Scientist: The target is a DUF4286 family protein from Ornithobacterium rhinotracheale: MDGKIISFLHLNMKIYNITFIVENSVENDFLDWLKNEHIQKLQETNCFGKARLTKICAQQDPNSKNYSLQLEEKDNLLATYLKDFAPKLKHEIMIKFANRVLFFETELEHLHDF

The starting design is a 69-residue minibinder: SILREIVEALREAHEKGGIDVEKIFKEVAGEDLDTFPVRAFLQIFKNAKAQGLSEEEILRILAEVVEQQ

A model of the two together, with the target as the first chain:
Amino acid sequence: MDGKIISFLHLNMKIYNITFIVENSVENDFLDWLKNEHIQKLQETNCFGKARLTKICAQQDPNSKNYSLQLEEKDNLLATYLKDFAPKLKHEIMIKFANRVLFFETELEHLHDF
Amino acid sequence: SILREIVEALREAHEKGGIDVEKIFKEVAGEDLDTFPVRAFLQIFKNAKAQGLSEEEILRILAEVVEQQ
């Protein structure tokens, strides 16, 4: 019964959000690389479903642009992604763009669509 | 690194009852304040604070960003 009760409780989908701060000098290269190469590697982990890339319109600094990549967790695999895949995939960003792209992650919980 | 020094100063200020982020960045970074990594680091602090994260959560995030160096 306890296993059925746990499986009957619907866990809300997590959304893994990555905020990128991108120096103007590499913005186009970063976006091209993210859209054409890196997103494919994220999807190949099979830990994510839908992904959405948005530009953060508020101008906080004239020398950079900010972007949000939101990845919907698939099959409760966000913890697996963070343990098994994230170190390598985050390192690829660091190697390619070094200190011209900084990023940080936040975890969101989907509550409702209206 | 300069980012690590900033995190240490922010952590000390947090323990003393509050972070004046502009003052700390200016005092610690000095001439490096206008470099992209330092300015981006400040943006991360401000963004996370605006999202409602606690100072402790922000310091953890910034420590992780230091590893990006």

How does it sit on the target?

Colleague: All the structures and effects here come from computation, not from experiment. The binder lays helices 3 and 4 across the target's strands and adjoining loops. On helix 3, Phe36 nestles among target residues 21 to 23, Ser64 and 99 to 102. Binder Arg39 forms a salt bridge with target Asp61, and binder Gln43 hydrogen-bonds to target Ser64 and Asn66. The binder's Ala40, Ile44, Ile61 and Val65 cover a hydrophobic patch made of target Ile21, Leu102 and Phe104, while binder Gln68 meets target Met94 and Phe103.

Scientist: Explain what Q68R does to binding.

Colleague: It is predicted to enhance binding greatly. Like the glutamine, this helix 4 arginine rests against target Met94 and Phe103 and hydrogen-bonds to the latter's backbone. It adds a salt bridge with target Glu105, which probably outweighs the nearby positive charge of target Lys90. This candidate becomes the incumbent, the best design so far and the base for further mutations.

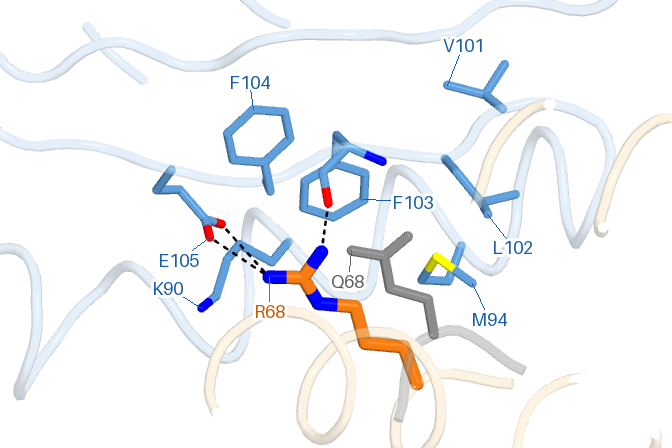
Q68R, with the old side chain in gray, the new in orange, and target residues including Lys90, Met94, Phe103 and Glu105 in blue. Each close-up shows one of several predicted models, with close polar atoms joined by dashes; the discussion ignores those that don't recur across predictions.

Scientist: How would binding shift if the binder took on R39M?

Colleague: It would likely weaken a great deal, the predictions say. Methionine on helix 3 still touches Asp61 in a target loop, but being neutral it cannot keep arginine's salt bridge. The incumbent's bridge from binder Glu64 to target Lys90 also goes.

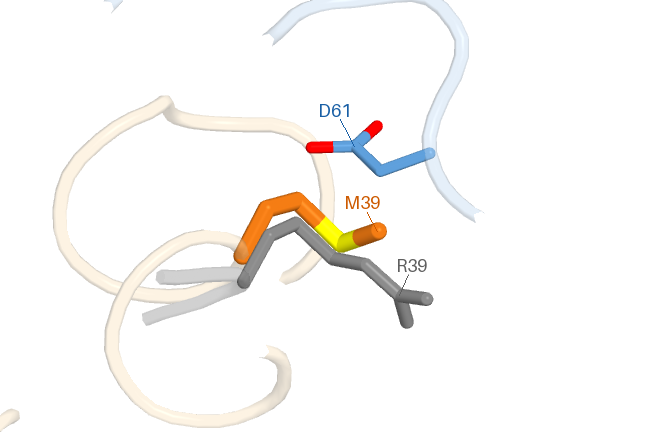
R39M beside target Asp61.

Scientist: What's the binding verdict on F36I?

Colleague: Unfavorable: weaker predicted binding. The phenylalanine ring spans target Ile21, Val22, Glu23, Ser64, Asn99 and Arg100, whereas isoleucine reaches only Glu23. A shorter, branched side chain apparently cannot fill this site, hydrophobic though it is.

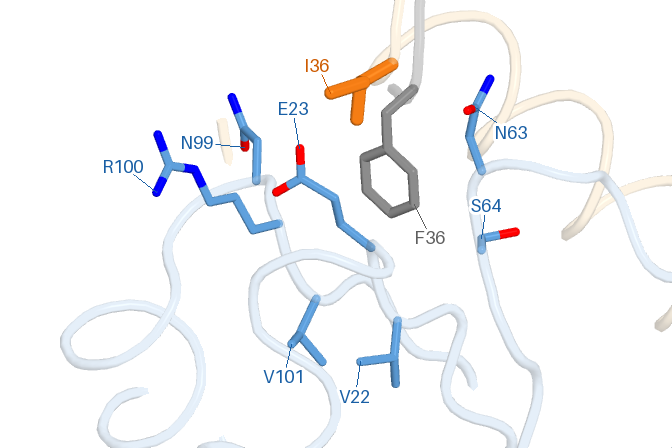
F36I with target residues including Val22, Glu23, Asn99 and Arg100.

Scientist: If A40T and V65I were the only differences from the incumbent, would binding remain the same?

Colleague: No, it is expected to fall sharply. In the incumbent, binder Ala40 sits against target Ile21 and Leu102, and binder Val65 against that same leucine. This candidate cannot be placed reliably on the target, so its contacts are unknown. Both side chains grow, which suggests crowding, but neither can be singled out.

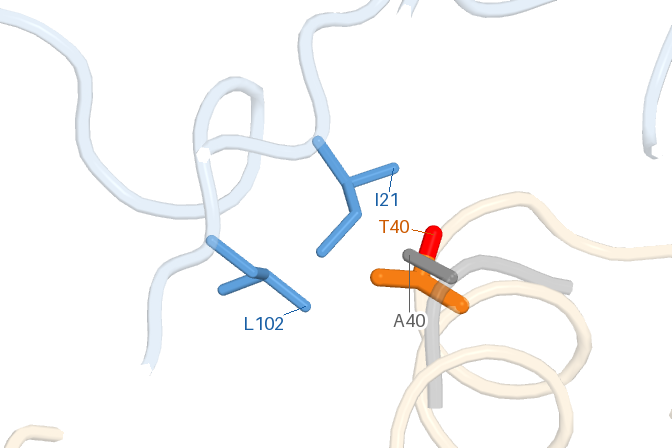
A40T with target Ile21 and Leu102.

Scientist: Can you tell me whether R68I makes this a weaker or a stronger binder?

Colleague: A weaker one, as modelled. Isoleucine lies against target Lys90, Met94 and Phe103, but its side chain offers neither the salt bridge to target Glu105 nor the hydrogen bond to the Phe103 backbone. Nonpolar contact seems an incomplete substitute.

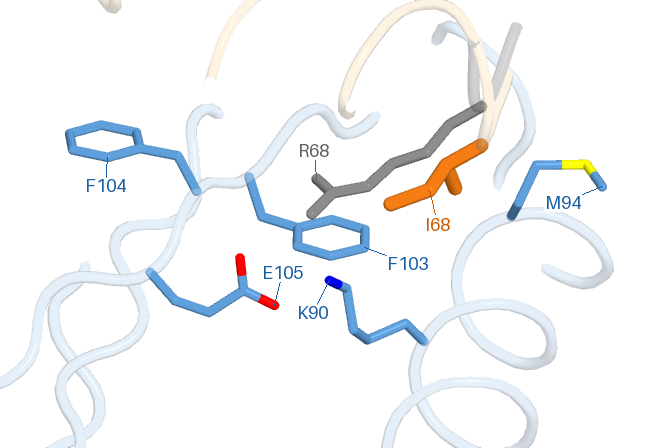
R68I with target Lys90, Met94, Phe103 and Glu105.

Scientist: Does R68S compromise binding relative to the incumbent, or help it?

Colleague: It compromises predicted binding severely. Serine loses the same polar interactions and only grazes target Met94. Giving up the packing as well may be why it fares worse than isoleucine.

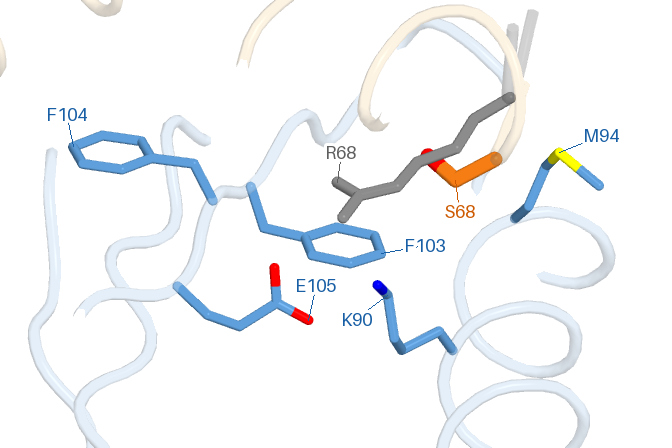
R68S with target Lys90, Met94, Phe103 and Glu105.

Scientist: Explain what E64D and R68M do together.

Colleague: They impair computed binding. On helix 4, the shorter Asp64 loses glutamate's salt bridge to target Lys90 and has no lasting contact. Binder Met68 lies along target Lys90, Met94 and Phe103 without arginine's hydrogen bond or salt bridge. Either mutation could contribute.

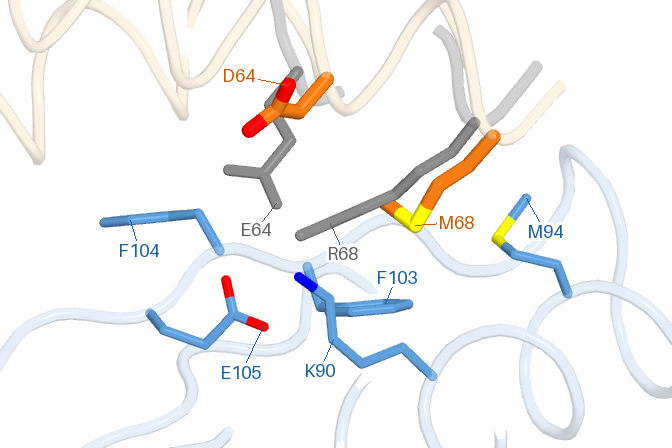
E64D and R68M with target Lys90, Met94, Phe103 and Glu105.

Scientist: How would binding shift with F36E and A40F?

Colleague: It is predicted to weaken. Binder Glu36 touches only target Glu23, a like charge. The new ring at binder position 40 reaches target Ile21, Glu23, Asn63 and Ser64 but drops alanine's contact with Leu102, and binder Gln43 loses its hydrogen bonds to target Ser64 and Asn66. A ring one helical turn along does not appear to replace the original.

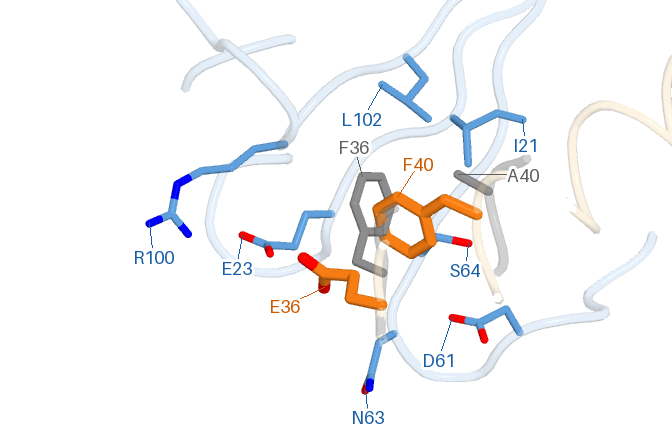
F36E and A40F with target residues including Ile21, Glu23, Asn63 and Ser64.

Scientist: What's the verdict on Q51T with R68M?

Colleague: Very unfavorable: much weaker predicted binding. Gln51, on binder helix 3, hydrogen-bonds to target Thr106, while the shorter threonine finds no steady partner. Binder Met68 again lacks arginine's polar interactions, and binder Asn47 and Ala48 come off target Phe104. The losses on the two helices may add up.

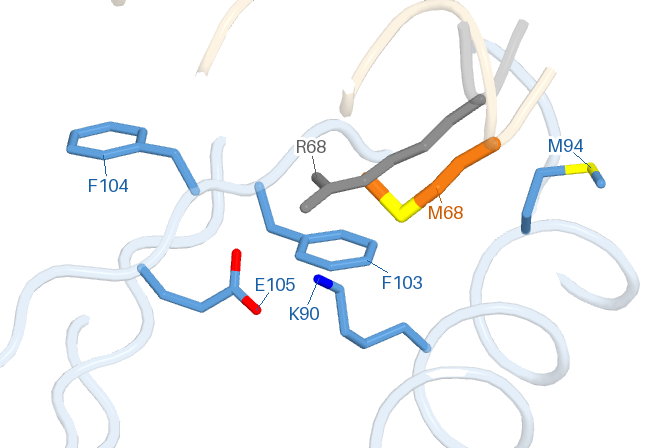
R68M with target Lys90, Met94, Phe103 and Glu105.

Scientist: If Q43K and Q51L were the only differences, would binding remain the same?

Colleague: No, modelled binding drops steeply. Binder Lys43 keeps glutamine's contact with target Ile21 and its hydrogen bonds to target Ser64 and Asn66. Binder Leu51 loses the hydrogen bond to target Thr106, merely brushing it and Phe104, and binder Glu64 loses its salt bridge. The contacts don't settle which mutation costs more.

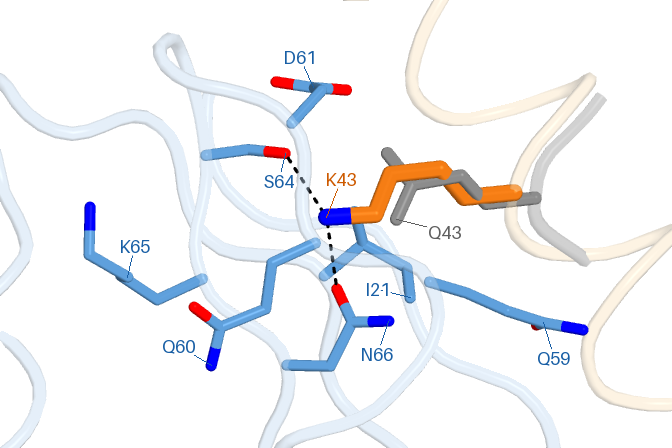
Q43K with target residues including Ile21, Ser64 and Asn66.

Scientist: I was wondering whether Q51V alone makes a weaker or a stronger binder.

Colleague: A far weaker one, by prediction. Valine gives up glutamine's hold on target Thr106 and gains nothing steady itself. Binder Ala48 also parts from target Phe104, and binder Leu53 from target Thr106. Like threonine, valine is short and branches near the backbone, so it probably lacks reach and suits the helix poorly.

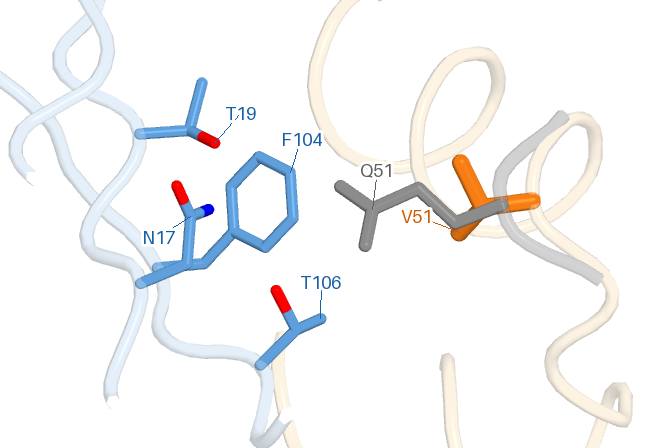
Q51V with target Asn17, Thr19, Phe104 and Thr106.

Scientist: Do I2E and E55D compromise binding or improve it?

Colleague: Neither: predicted binding roughly matches the incumbent, which stays. These positions, on binder helices 1 and 4, make no consistent target contact before or after. Binder Gln51 and Val65 lose some packing, apparently at little cost.

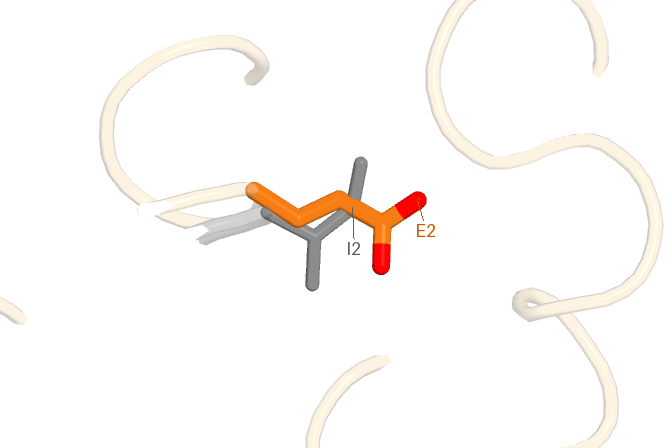
I2E, with no target residue near enough to draw.

Scientist: Explain what F36Y and R68M do to binding.

Colleague: They are computed to impair it. Tyrosine keeps most of phenylalanine's contacts and adds hydrogen bonds to the backbone of target Ile21, Arg100 and Leu102. Binder Met68, though, retains only packing against target Phe103. Losing arginine may explain the decline, so tyrosine's own effect remains open.

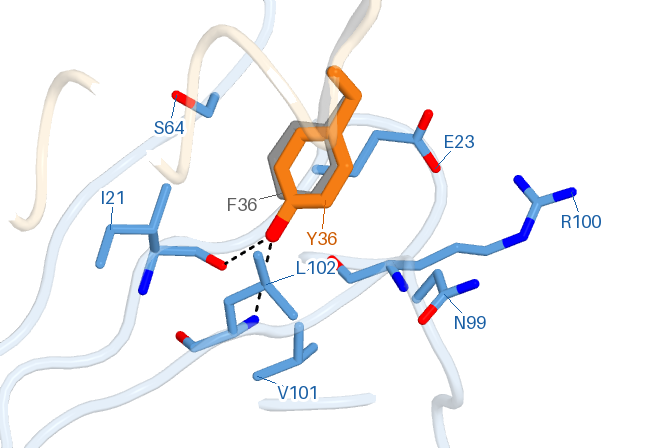
F36Y with target residues including Ile21, Arg100 and Leu102.

Scientist: How would binding shift if the binder took on A48M and I61M?

Colleague: It would be expected to weaken. Both original residues touch target Phe104, from helices 3 and 4. Binder Met48 still does, but binder Met61 only skims target Glu105, and binder Gln51 lets go of target Thr106. The longer side chains may fit less neatly around that ring.

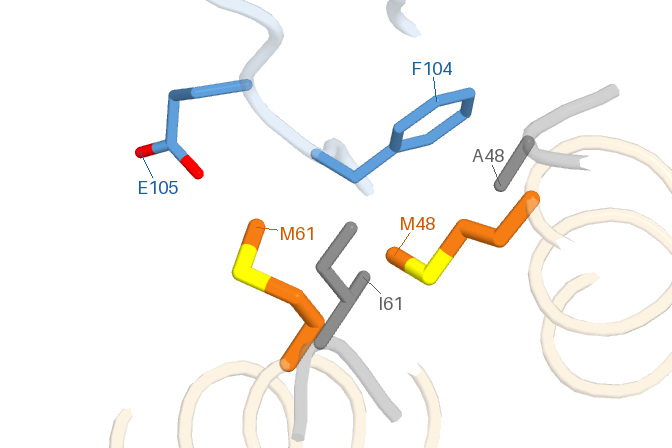
A48M and I61M with target Phe104 and Glu105.

Scientist: What's the binding verdict on F41L with Q51M?

Colleague: Favorable: stronger predicted binding, so both mutations enter the incumbent. Binder position 41 hardly meets target Leu102 with either side chain. Binder Met51 trades the hydrogen bond to target Thr106 for packing against target Phe104, so that bond is dispensable. Long, unbranched methionine plausibly reaches where threonine, valine and leucine fall short, though the gain can't be assigned to either mutation alone.

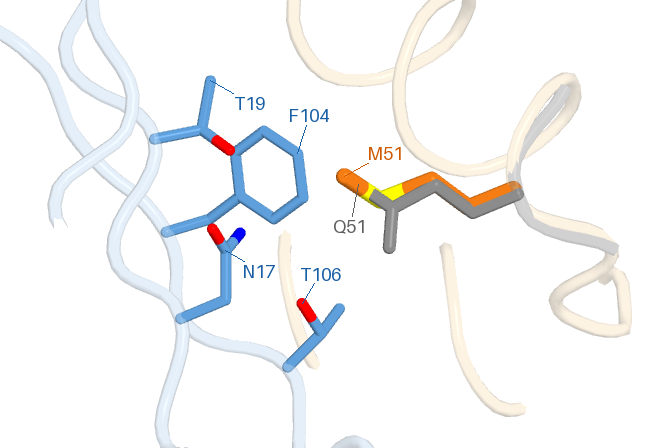
Q51M with target Asn17, Thr19, Phe104 and Thr106.

Scientist: If F36A and R39Y were the only differences from this new incumbent, would binding remain the same?

Colleague: No, the prediction is a large decrease, with no trustworthy bound arrangement. Alanine removes the ring that lies between target Ile21 and Arg100, and tyrosine removes the charge paired with target Asp61. That fits the earlier losses at each position.

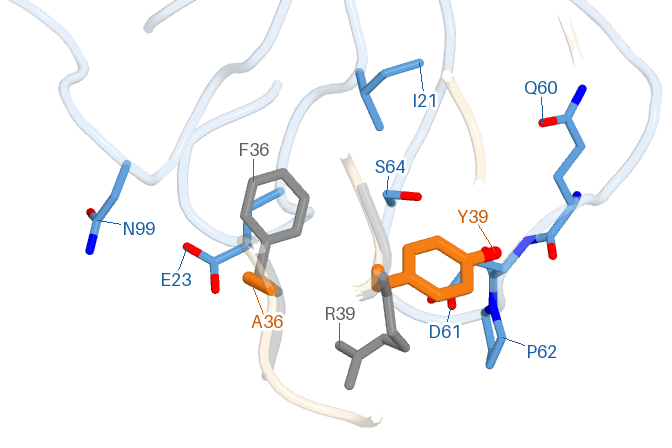
F36A and R39Y laid onto the earlier design's pose, with target residues including Ile21, Glu23, Asp61 and Asn99.

Scientist: Can you tell me whether N47I makes this a weaker or a stronger binder?

Colleague: A stronger one, as predicted, and it becomes the incumbent. The helix 3 asparagine hydrogen-bonds to target Gln60 and touches target Phe104. Isoleucine gives up that bond, keeps Phe104 and adds target Thr19 and Asn66. Binder Gln43 loses its hydrogen bonds to target Ser64 and Asn66, so broader packing across the strands seems to outweigh the polar losses.

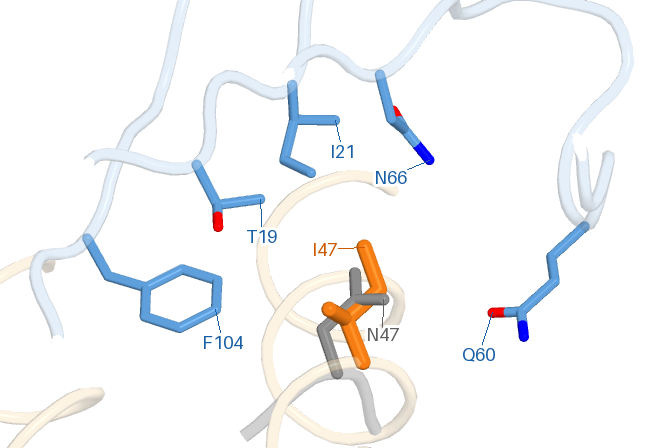
N47I with target Thr19, Ile21, Gln60, Asn66 and Phe104.

Scientist: Which design comes out best overall?

Colleague: The one carrying F41L, N47I, Q51M and Q68R: SILREIVEALREAHEKGGIDVEKIFKEVAGEDLDTFPVRALLQIFKIAKAMGLSEEEILRILAEVVERQ

It is predicted to bind far better than the start, and its interface is modelled with confidence.

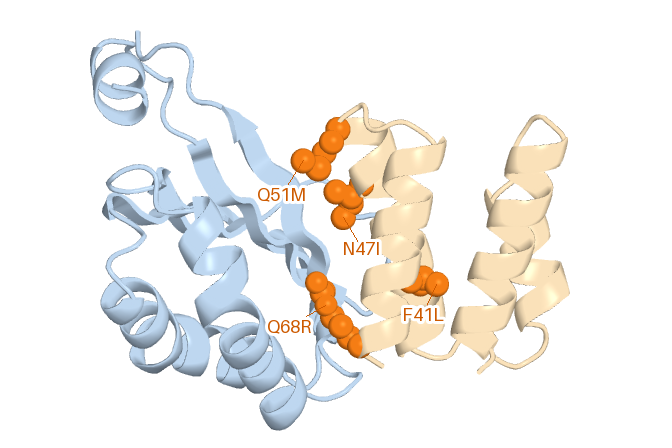
The final complex, with the target pale blue, the binder pale orange and the side chains that differ from the start as orange spheres.

Scientist: So what does this target want from a binder?

Colleague: The predictions favor hydrophobic cover over target Ile21, Leu102 and Phe104, supplied by binder Ala40, Ile44, Ile47, Ala48, Met51, Ile61 and Val65. Beside that patch they favor an aromatic ring at binder position 36 and two arginines: one at 39 for target Asp61, and one at 68 that packs against target Met94, hydrogen-bonds to the target's Phe103 backbone and pairs with its Glu105.

They disfavor removing the ring, replacing either arginine with a neutral residue, or putting a short, branched side chain at binder position 51, where a long, unbranched one appears to fit best. Enlarging binder Ala40 or Ala48 also looks risky, although that evidence comes only from paired mutations.